The starting design is a 119-residue nanobody that sits against a NUMOD4 domain-containing protein from Mycobacterium, using all three CDR loops and part of its framework. All structures and binding effects described here are computed predictions, not laboratory measurements.

Target sequence: MAQAASSMTFLSMAADDTEVWLPVCGYESHYEISNLGRHRGLPRQVRACPNGVERTRIVPGGILVPMRRRESDRWRIKLYRSNTPQHFDLAAVVLATFRSPAPTPDHYAQHIDGNFDNCRLENLRWALRDAAEAAV

Starting nanobody: QVKLEESGGGLVQAGRSLRLSCAASEHDERINYLGWFRQAPGKERESVAVISINGGYTSYADSVKGRFTISRDNAKKTLYLQMNSLKPEDTAVYYCAAISPGPGLRISWGQGTQVTVSS

Backbone model:
Amino acid sequence: MAQAASSMTFLSMAADDTEVWLPVCGYESHYEISNLGRHRGLPRQVRACPNGVERTRIVPGGILVPMRRRESDRWRIKLYRSNTPQHFDLAAVVLATFRSPAPTPDHYAQHIDGNFDNCRLENLRWALRDAAEAAV
Amino acid sequence: QVKLEESGGGLVQAGRSLRLSCAASEHDERINYLGWFRQAPGKERESVAVISINGGYTSYADSVKGRFTISRDNAKKTLYLQMNSLKPEDTAVYYCAAISPGPGLRISWGQGTQVTVSS
């Protein structure tokens, strides 16, 4: 719930807007996410055996682009582990990394200002989906 | 209350090395990560390197990879940044940080130490 009277959290975040990158849980050697809602790949060594000779090379990292189909959709990210992709809600990954895992499977990452483009940590909270609202 | 104090900054010629230290006082909060950040004149403060308290994770900004090494001495509660092959673009105030994810992200900052790399 976005409350204008909850200015203490807003003031604290506005006073310190330094971007901090931390590892995504389960992807600690491959991906990081920031408190400003960006995600990036880490450079990593990959093992290859061309012609039966083991070689190591560096796959470069960098800022990645999240995905959505329509302008009204939430942003999603695709992360790989062992060449297997998984899709995640970007806002949920920000919360899981910087605050806590979702308290229950029925929680979702809520954008406090209602703007899905604003995945800054200070704009996100875990919220329980209201069954009465879901019936609408 | 964690208190962080950086040392080891100074003027150095390009191509040379410098080692920063950050002494952390005792605190009663759970810190998960320590890091070095820097702020050059006219720029925003940026992450340079981060290390987990458990030592299982390190990360570096692209601009310093292969040249800088973050490390920690758990017994002395001291964080280090070894900066090799310094370049003029590394000139900045360097900050030590203690990072505590949780119900509210908390970052404790040191006062900063100036590093100036001359051509």

Numbering runs sequentially along each chain and follows no antibody scheme. The binder's Tyr33 (CDR1), Tyr57 (CDR2) and Ile99 (CDR3) together cover a nonpolar patch formed by target Val20, Leu22 and Pro23, while Tyr57 and its neighbour Ser59 hydrogen-bond to target Glu32. Further along CDR3, Pro101 rests on the target's helical Phe98, Gly102 makes a backbone-to-backbone hydrogen bond with it, and Leu105 lies among target Asn35, Phe98 and Leu121. From the framework, Phe37, Arg45 and Trp109 meet the target loop carrying Asp16, Thr18 and Val20, and Lys65 touches target Pro43. Each variant is compared with the reference, the best design so far, beginning with this one.

The Tyr57Asn variant is predicted to lose affinity for the target. Tyrosine lies on target Pro23 and bonds to Glu32, whereas the shorter asparagine only grazes Glu28. The pose shifts, and new contacts from binder Val50 and Ser59 come with lost packing at Tyr33, Arg45 and Ile99. The ring seems to help seat the whole nanobody.

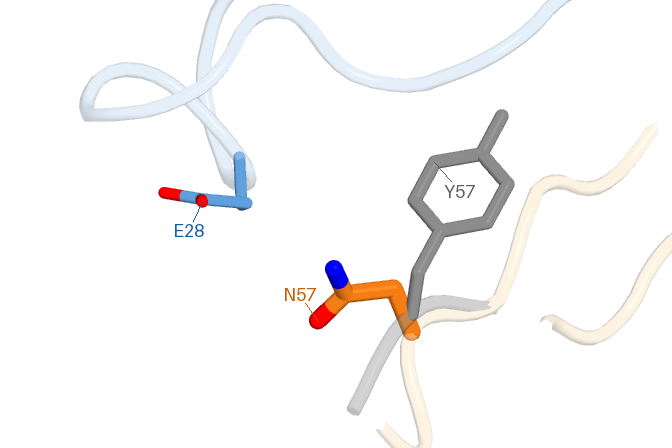
Tyr57Asn near target Glu28, with the old binder laid onto the new pose and the old side chain gray, the new one orange and the target blue. These views use one predicted model apiece and draw its polar contacts as dashes; some don't hold up in repeat predictions, and the text doesn't count them.

Here Pro103Glu raises predicted binding. This CDR3 position only brushes target Arg99, before and after the swap, so the contacts do not explain the gain. Attraction between the new carboxylate and the arginine is plausible, as is a loop relieved of proline's constraint. Glu103 becomes part of the reference.

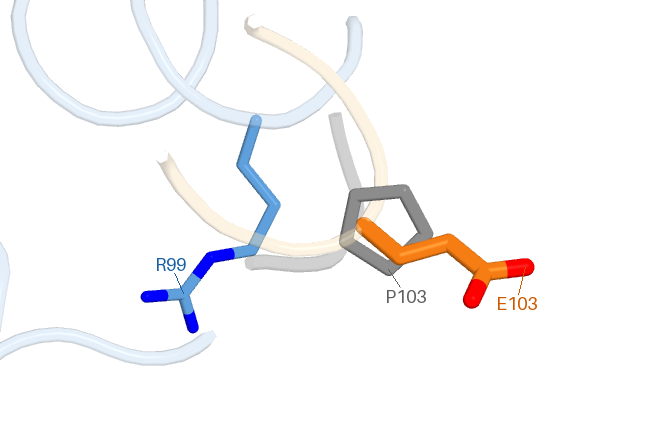
Pro103Glu beside target Arg99.

The Tyr33Ser variant's modelled affinity sinks far below the reference. Tyrosine spans Leu22 and Pro23 on a target strand, but serine hardly reaches Leu22. The binder shifts, bringing its Tyr57 against target Glu28. A small polar side chain probably leaves too much of the nonpolar patch uncovered.

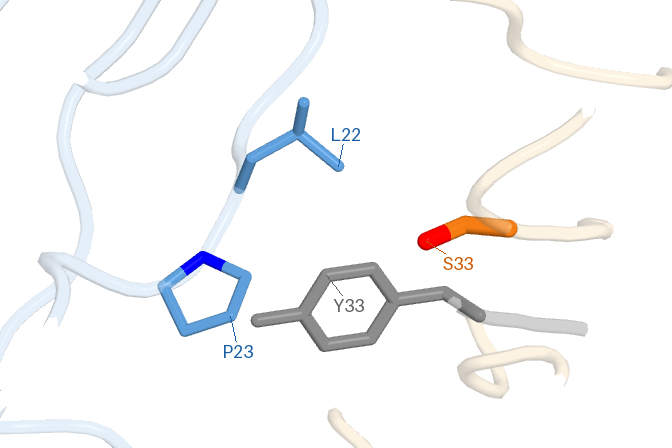
Tyr33Ser with target Leu22 and Pro23.

The Tyr33Val variant is expected to lose a great deal of affinity. Valine holds on to target Leu22 but misses Pro23. As the pose moves, binder Tyr57 loses its bond to target Glu32, and binder Pro101 leaves target Phe98. Hydrophobicity apparently cannot substitute for the ring's reach and flat face.

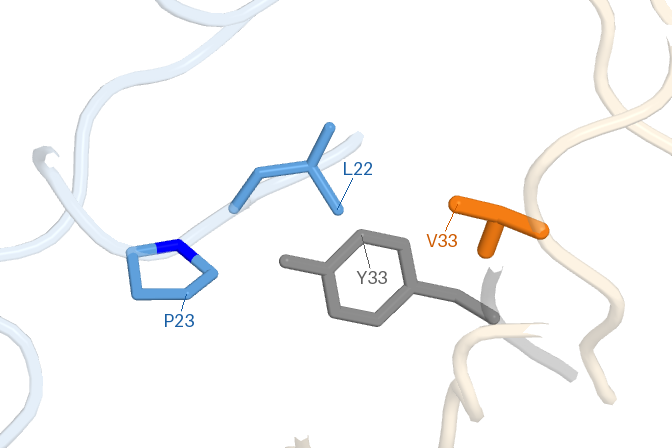
Tyr33Val with target Leu22 and Pro23.

Here Glu103Gln with Leu105Ile lowers predicted binding sharply. Glutamine stays at the fringe of target Arg99 but carries no charge. Isoleucine keeps target Phe98 and Leu121 while trading Asn35 for Val20. These modest contact changes do not account for so large a drop; the lost charge, isoleucine's branching next to the backbone, or both could be responsible.

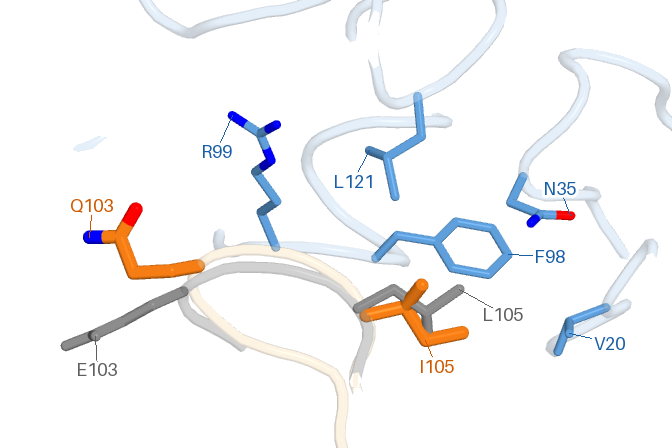
Leu105Ile and Glu103Gln with target Val20, Asn35, Phe98, Arg99 and Leu121.

The Ser59Pro variant's computed affinity falls below the reference. In the reference, this CDR2 serine hydrogen-bonds to both Glu32 and Arg40 of the target. Proline still touches Glu32, but it has neither a hydroxyl nor a backbone NH, and the missing bonds are the likely cost.

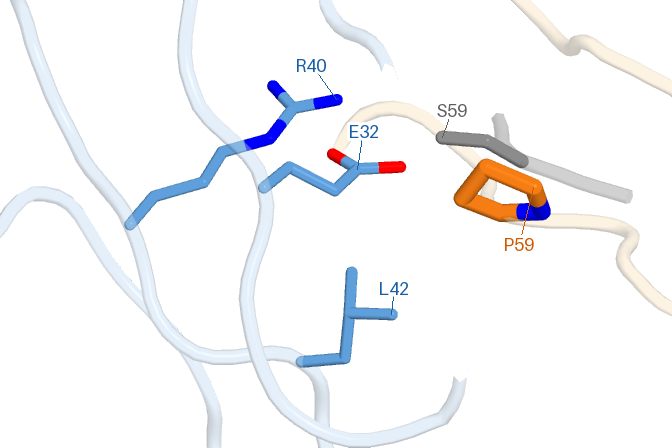
Ser59Pro with target Glu32, Arg40 and Leu42.

The Tyr57Ser variant is predicted to lose much of its affinity. Serine gives up target Pro23 and Glu32 and finds no lasting partner. The binder resettles much as it does with asparagine, gaining contacts through Val50, Ser59 and Gly102 while losing packing at Tyr33, Arg45 and Ile99. Both short polar replacements point to a need for a large ring here.

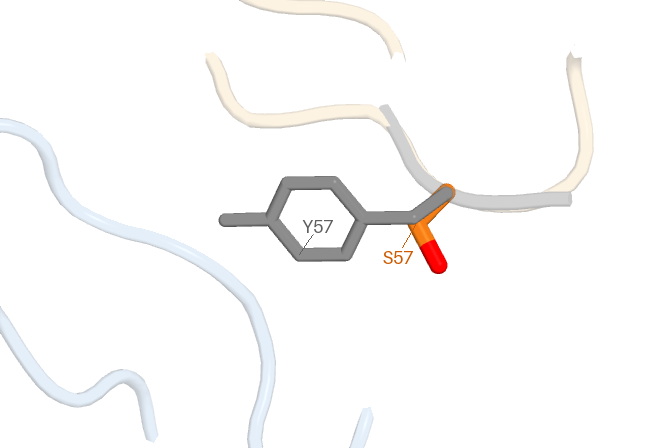
Tyr57Ser, with the old binder laid onto the new pose and no target residue close enough to draw.

Here Tyr57Arg with Gly104Ser greatly lowers modelled binding. The variant cannot be placed on the target with confidence, so it offers no contacts to compare. Suspicion falls on the loss of binder Tyr57, which engages target Pro23 and Glu32 while Gly104 has no steady partner, but the two swaps are not separated.

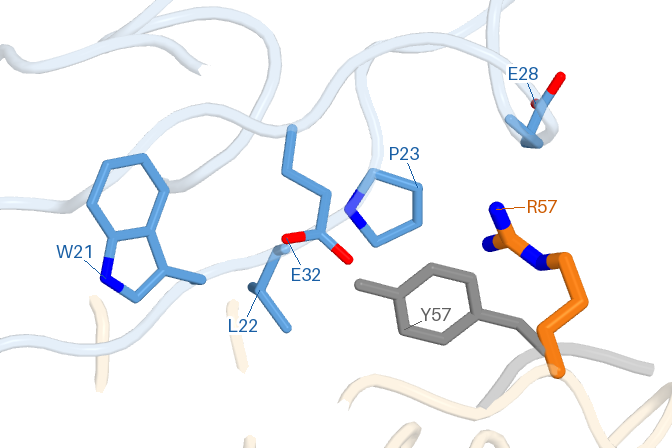
Tyr57Arg, laid onto the earlier design's pose, with target Trp21, Leu22, Pro23, Glu28 and Glu32.

The Tyr33Arg variant's predicted affinity drops far below the reference. Like valine, arginine meets target Leu22 and misses Pro23. The shifted binder loses the bond from its Tyr57 to target Glu32, and both Pro101 and Gly102 let go of target Phe98. Length without a ring appears insufficient, and the disturbance extends to both other CDRs.

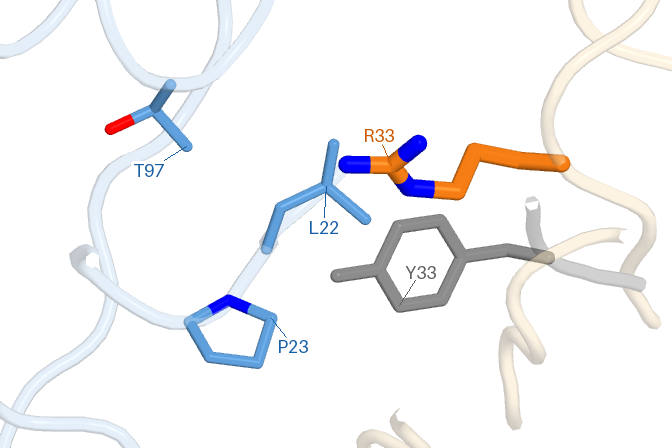
Tyr33Arg with target Leu22, Pro23 and Thr97.

The Leu105Met variant is expected to lose affinity. Methionine retains target Phe98 and Leu121 but drops Asn35, and binder Ile99 comes off target Val20. A slender, flexible chain may fill this site less snugly than leucine does.

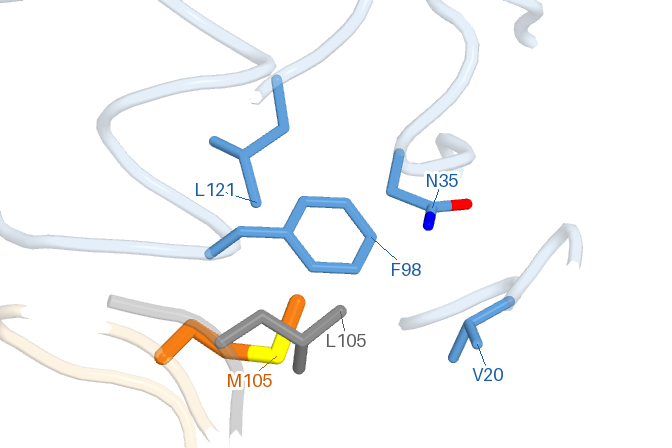
Leu105Met with target Val20, Asn35, Phe98 and Leu121.

Here Tyr57Trp raises predicted binding. Tryptophan gives up tyrosine's hydrogen bond to target Glu32, but spreads over Leu22, Pro23, Glu28 and Glu32 and bonds to the backbone of Glu28. Taken with the asparagine and serine results, this suggests that broad aromatic coverage matters more than the hydroxyl. Trp57 joins Glu103 in the reference.

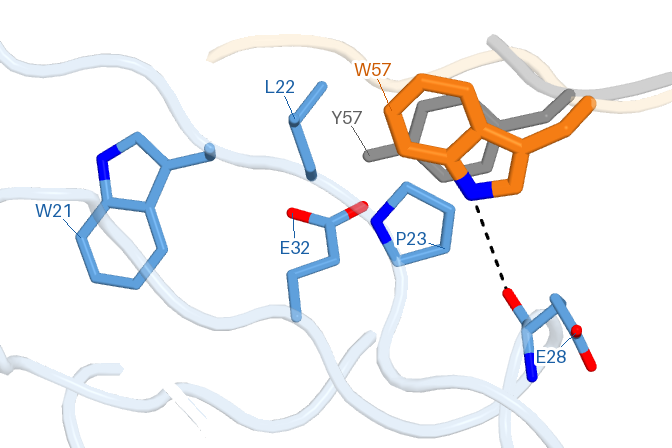
Tyr57Trp with target Trp21, Leu22, Pro23, Glu28 and Glu32.

With Gly104Tyr and Leu105Phe together, modelled affinity rises above the reference. Position 104 makes no steady target contact in either form. Leu105, which in this reference also reaches target Val20, gives way to a ring that keeps Val20, Phe98 and Leu121 and releases Asn35. Binder Arg45 and Trp109 also gain hydrogen bonds to target Thr18 and Asp16, respectively. Phenylalanine plausibly fills the hydrophobic site better, though an effect of Tyr104 on the loop cannot be excluded. Since Asn35 is lost here too, that loss alone is a poor explanation for the isoleucine and methionine results. Both swaps are carried forward.

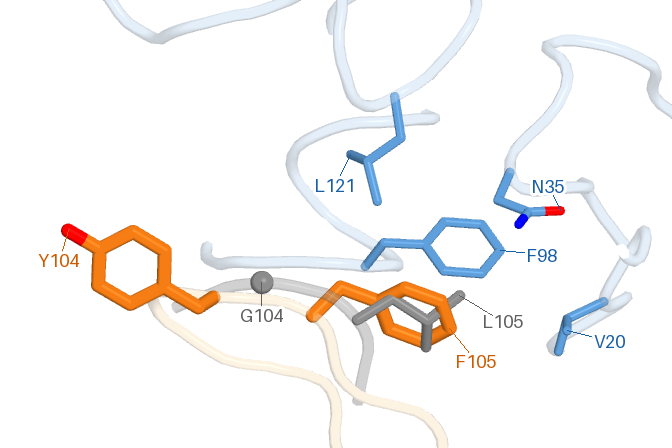
Leu105Phe and Gly104Tyr with target Val20, Asn35, Phe98 and Leu121.

The variant combining Glu29Asp and Ser100Glu is predicted to keep about the affinity of the reference. Neither position, in CDR1 and CDR3 respectively, has a persistent target contact before or after, which fits the lack of effect. Neither swap is kept.

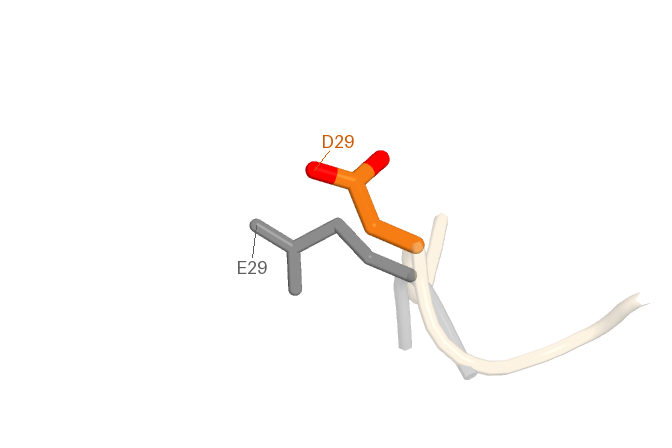
Glu29Asp, with no target residue near enough to draw.

Here Pro101Thr keeps computed binding roughly steady. Threonine rests on target Phe98 as proline does. Binder Phe105 picks up target Asn35, while binder Arg45 loses its bond to target Thr18. The proline ring itself seems dispensable, but the reference is unchanged.

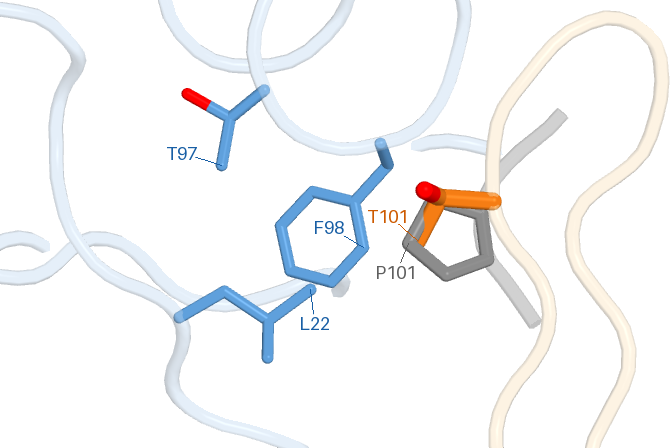
Pro101Thr with target Leu22, Thr97 and Phe98.

The Ile107Leu variant's predicted affinity stays about level with the reference. Leucine at this CDR3 position settles against target Val20, which isoleucine only skims. The closer contact brings no clear benefit, and Ile107 stays.

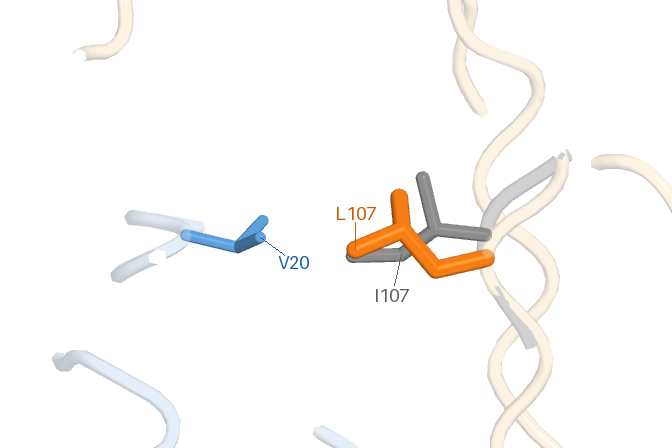
Ile107Leu beside target Val20.

The variant pairing Ile99Ser with Pro101Thr is expected to suffer a large loss of affinity. In the reference, Ile99 lightly touches target Val20 and Leu22 and Pro101 lies on target Phe98; the variant yields no reliable pose. Because Pro101Thr alone is tolerated, Ile99Ser is the likelier cause, by itself or in combination. The isoleucine may support CDR3 or shield the nonpolar patch more than its light contacts suggest.

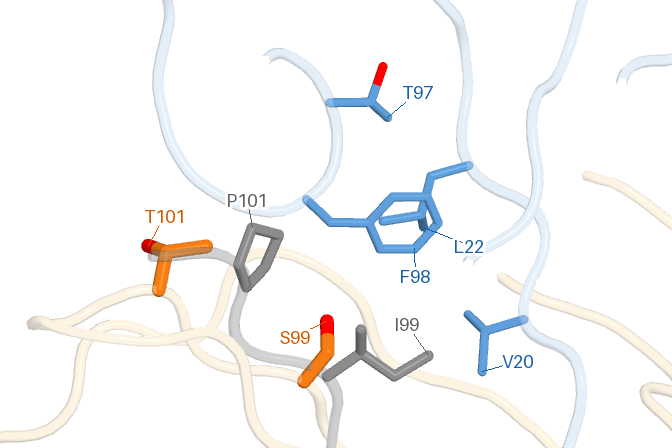
Pro101Thr and Ile99Ser, laid onto the earlier design's pose, with target Val20, Leu22, Thr97 and Phe98.

Here Tyr33Asp lowers predicted binding steeply. No dependable placement emerges, so the reason can only be inferred. Aspartate removes the ring that covers target Leu22 and Pro23 and would put a charge against nonpolar surface, consistent with the large losses from every other swap at this position.

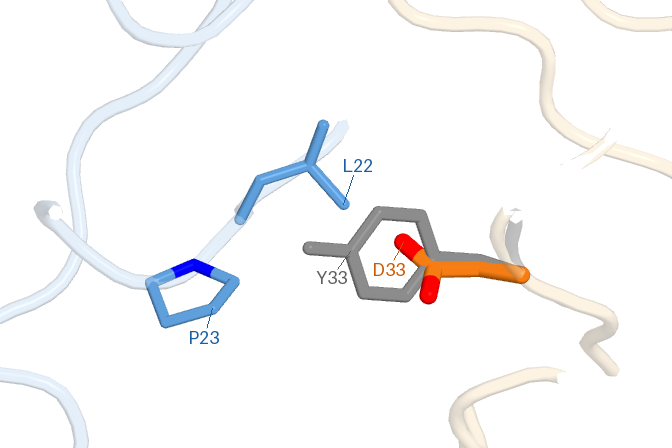
Tyr33Asp, laid onto the earlier design's pose, with target Leu22 and Pro23.

The best design overall carries Tyr57Trp, Pro103Glu, Gly104Tyr and Leu105Phe. It is predicted to bind far better than the start, with a confidently modelled interface. In that model binder Arg45 forms a salt bridge with target Asp16, and Trp57 lies on target Leu22, Pro23 and Glu32. The tryptophan's bond to target Glu28 does not recur, so it is less certain than the packing.

Final nanobody: QVKLEESGGGLVQAGRSLRLSCAASEHDERINYLGWFRQAPGKERESVAVISINGGWTSYADSVKGRFTISRDNAKKTLYLQMNSLKPEDTAVYYCAAISPGEYFRISWGQGTQVTVSS

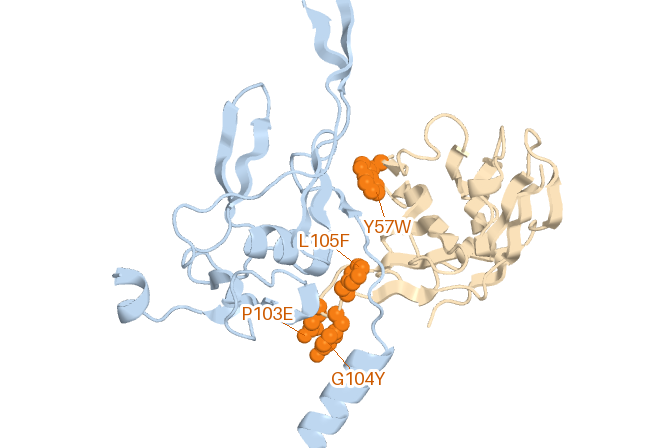
The whole final complex, with the target pale blue, the binder pale orange and the side chains that differ from the start as orange spheres.

The predictions favor a binder that covers target Leu22 and Pro23 with two aromatic side chains, tyrosine at 33 and tryptophan at 57, with a hydrophobic residue such as isoleucine nearby at 99. Against target Val20, Phe98 and Leu121 they favor phenylalanine at 105, tested only alongside Tyr104, with the backbone of binder Gly102 bonded to target Phe98. The preferred polar groups are serine at 59 for target Glu32 and glutamate at 103 near target Arg99. Framework Phe37, Arg45 and Trp109 hold the target loop around Thr18, though no variant tests them. Binder positions 29, 100, 101 and 107 tolerate the swaps tried without gaining from them. The changes to avoid are non-aromatic residues at 33 or 57, proline at 59 and methionine at 105, along with, on the evidence of paired swaps, serine at 99 and glutamine at 103 combined with isoleucine at 105.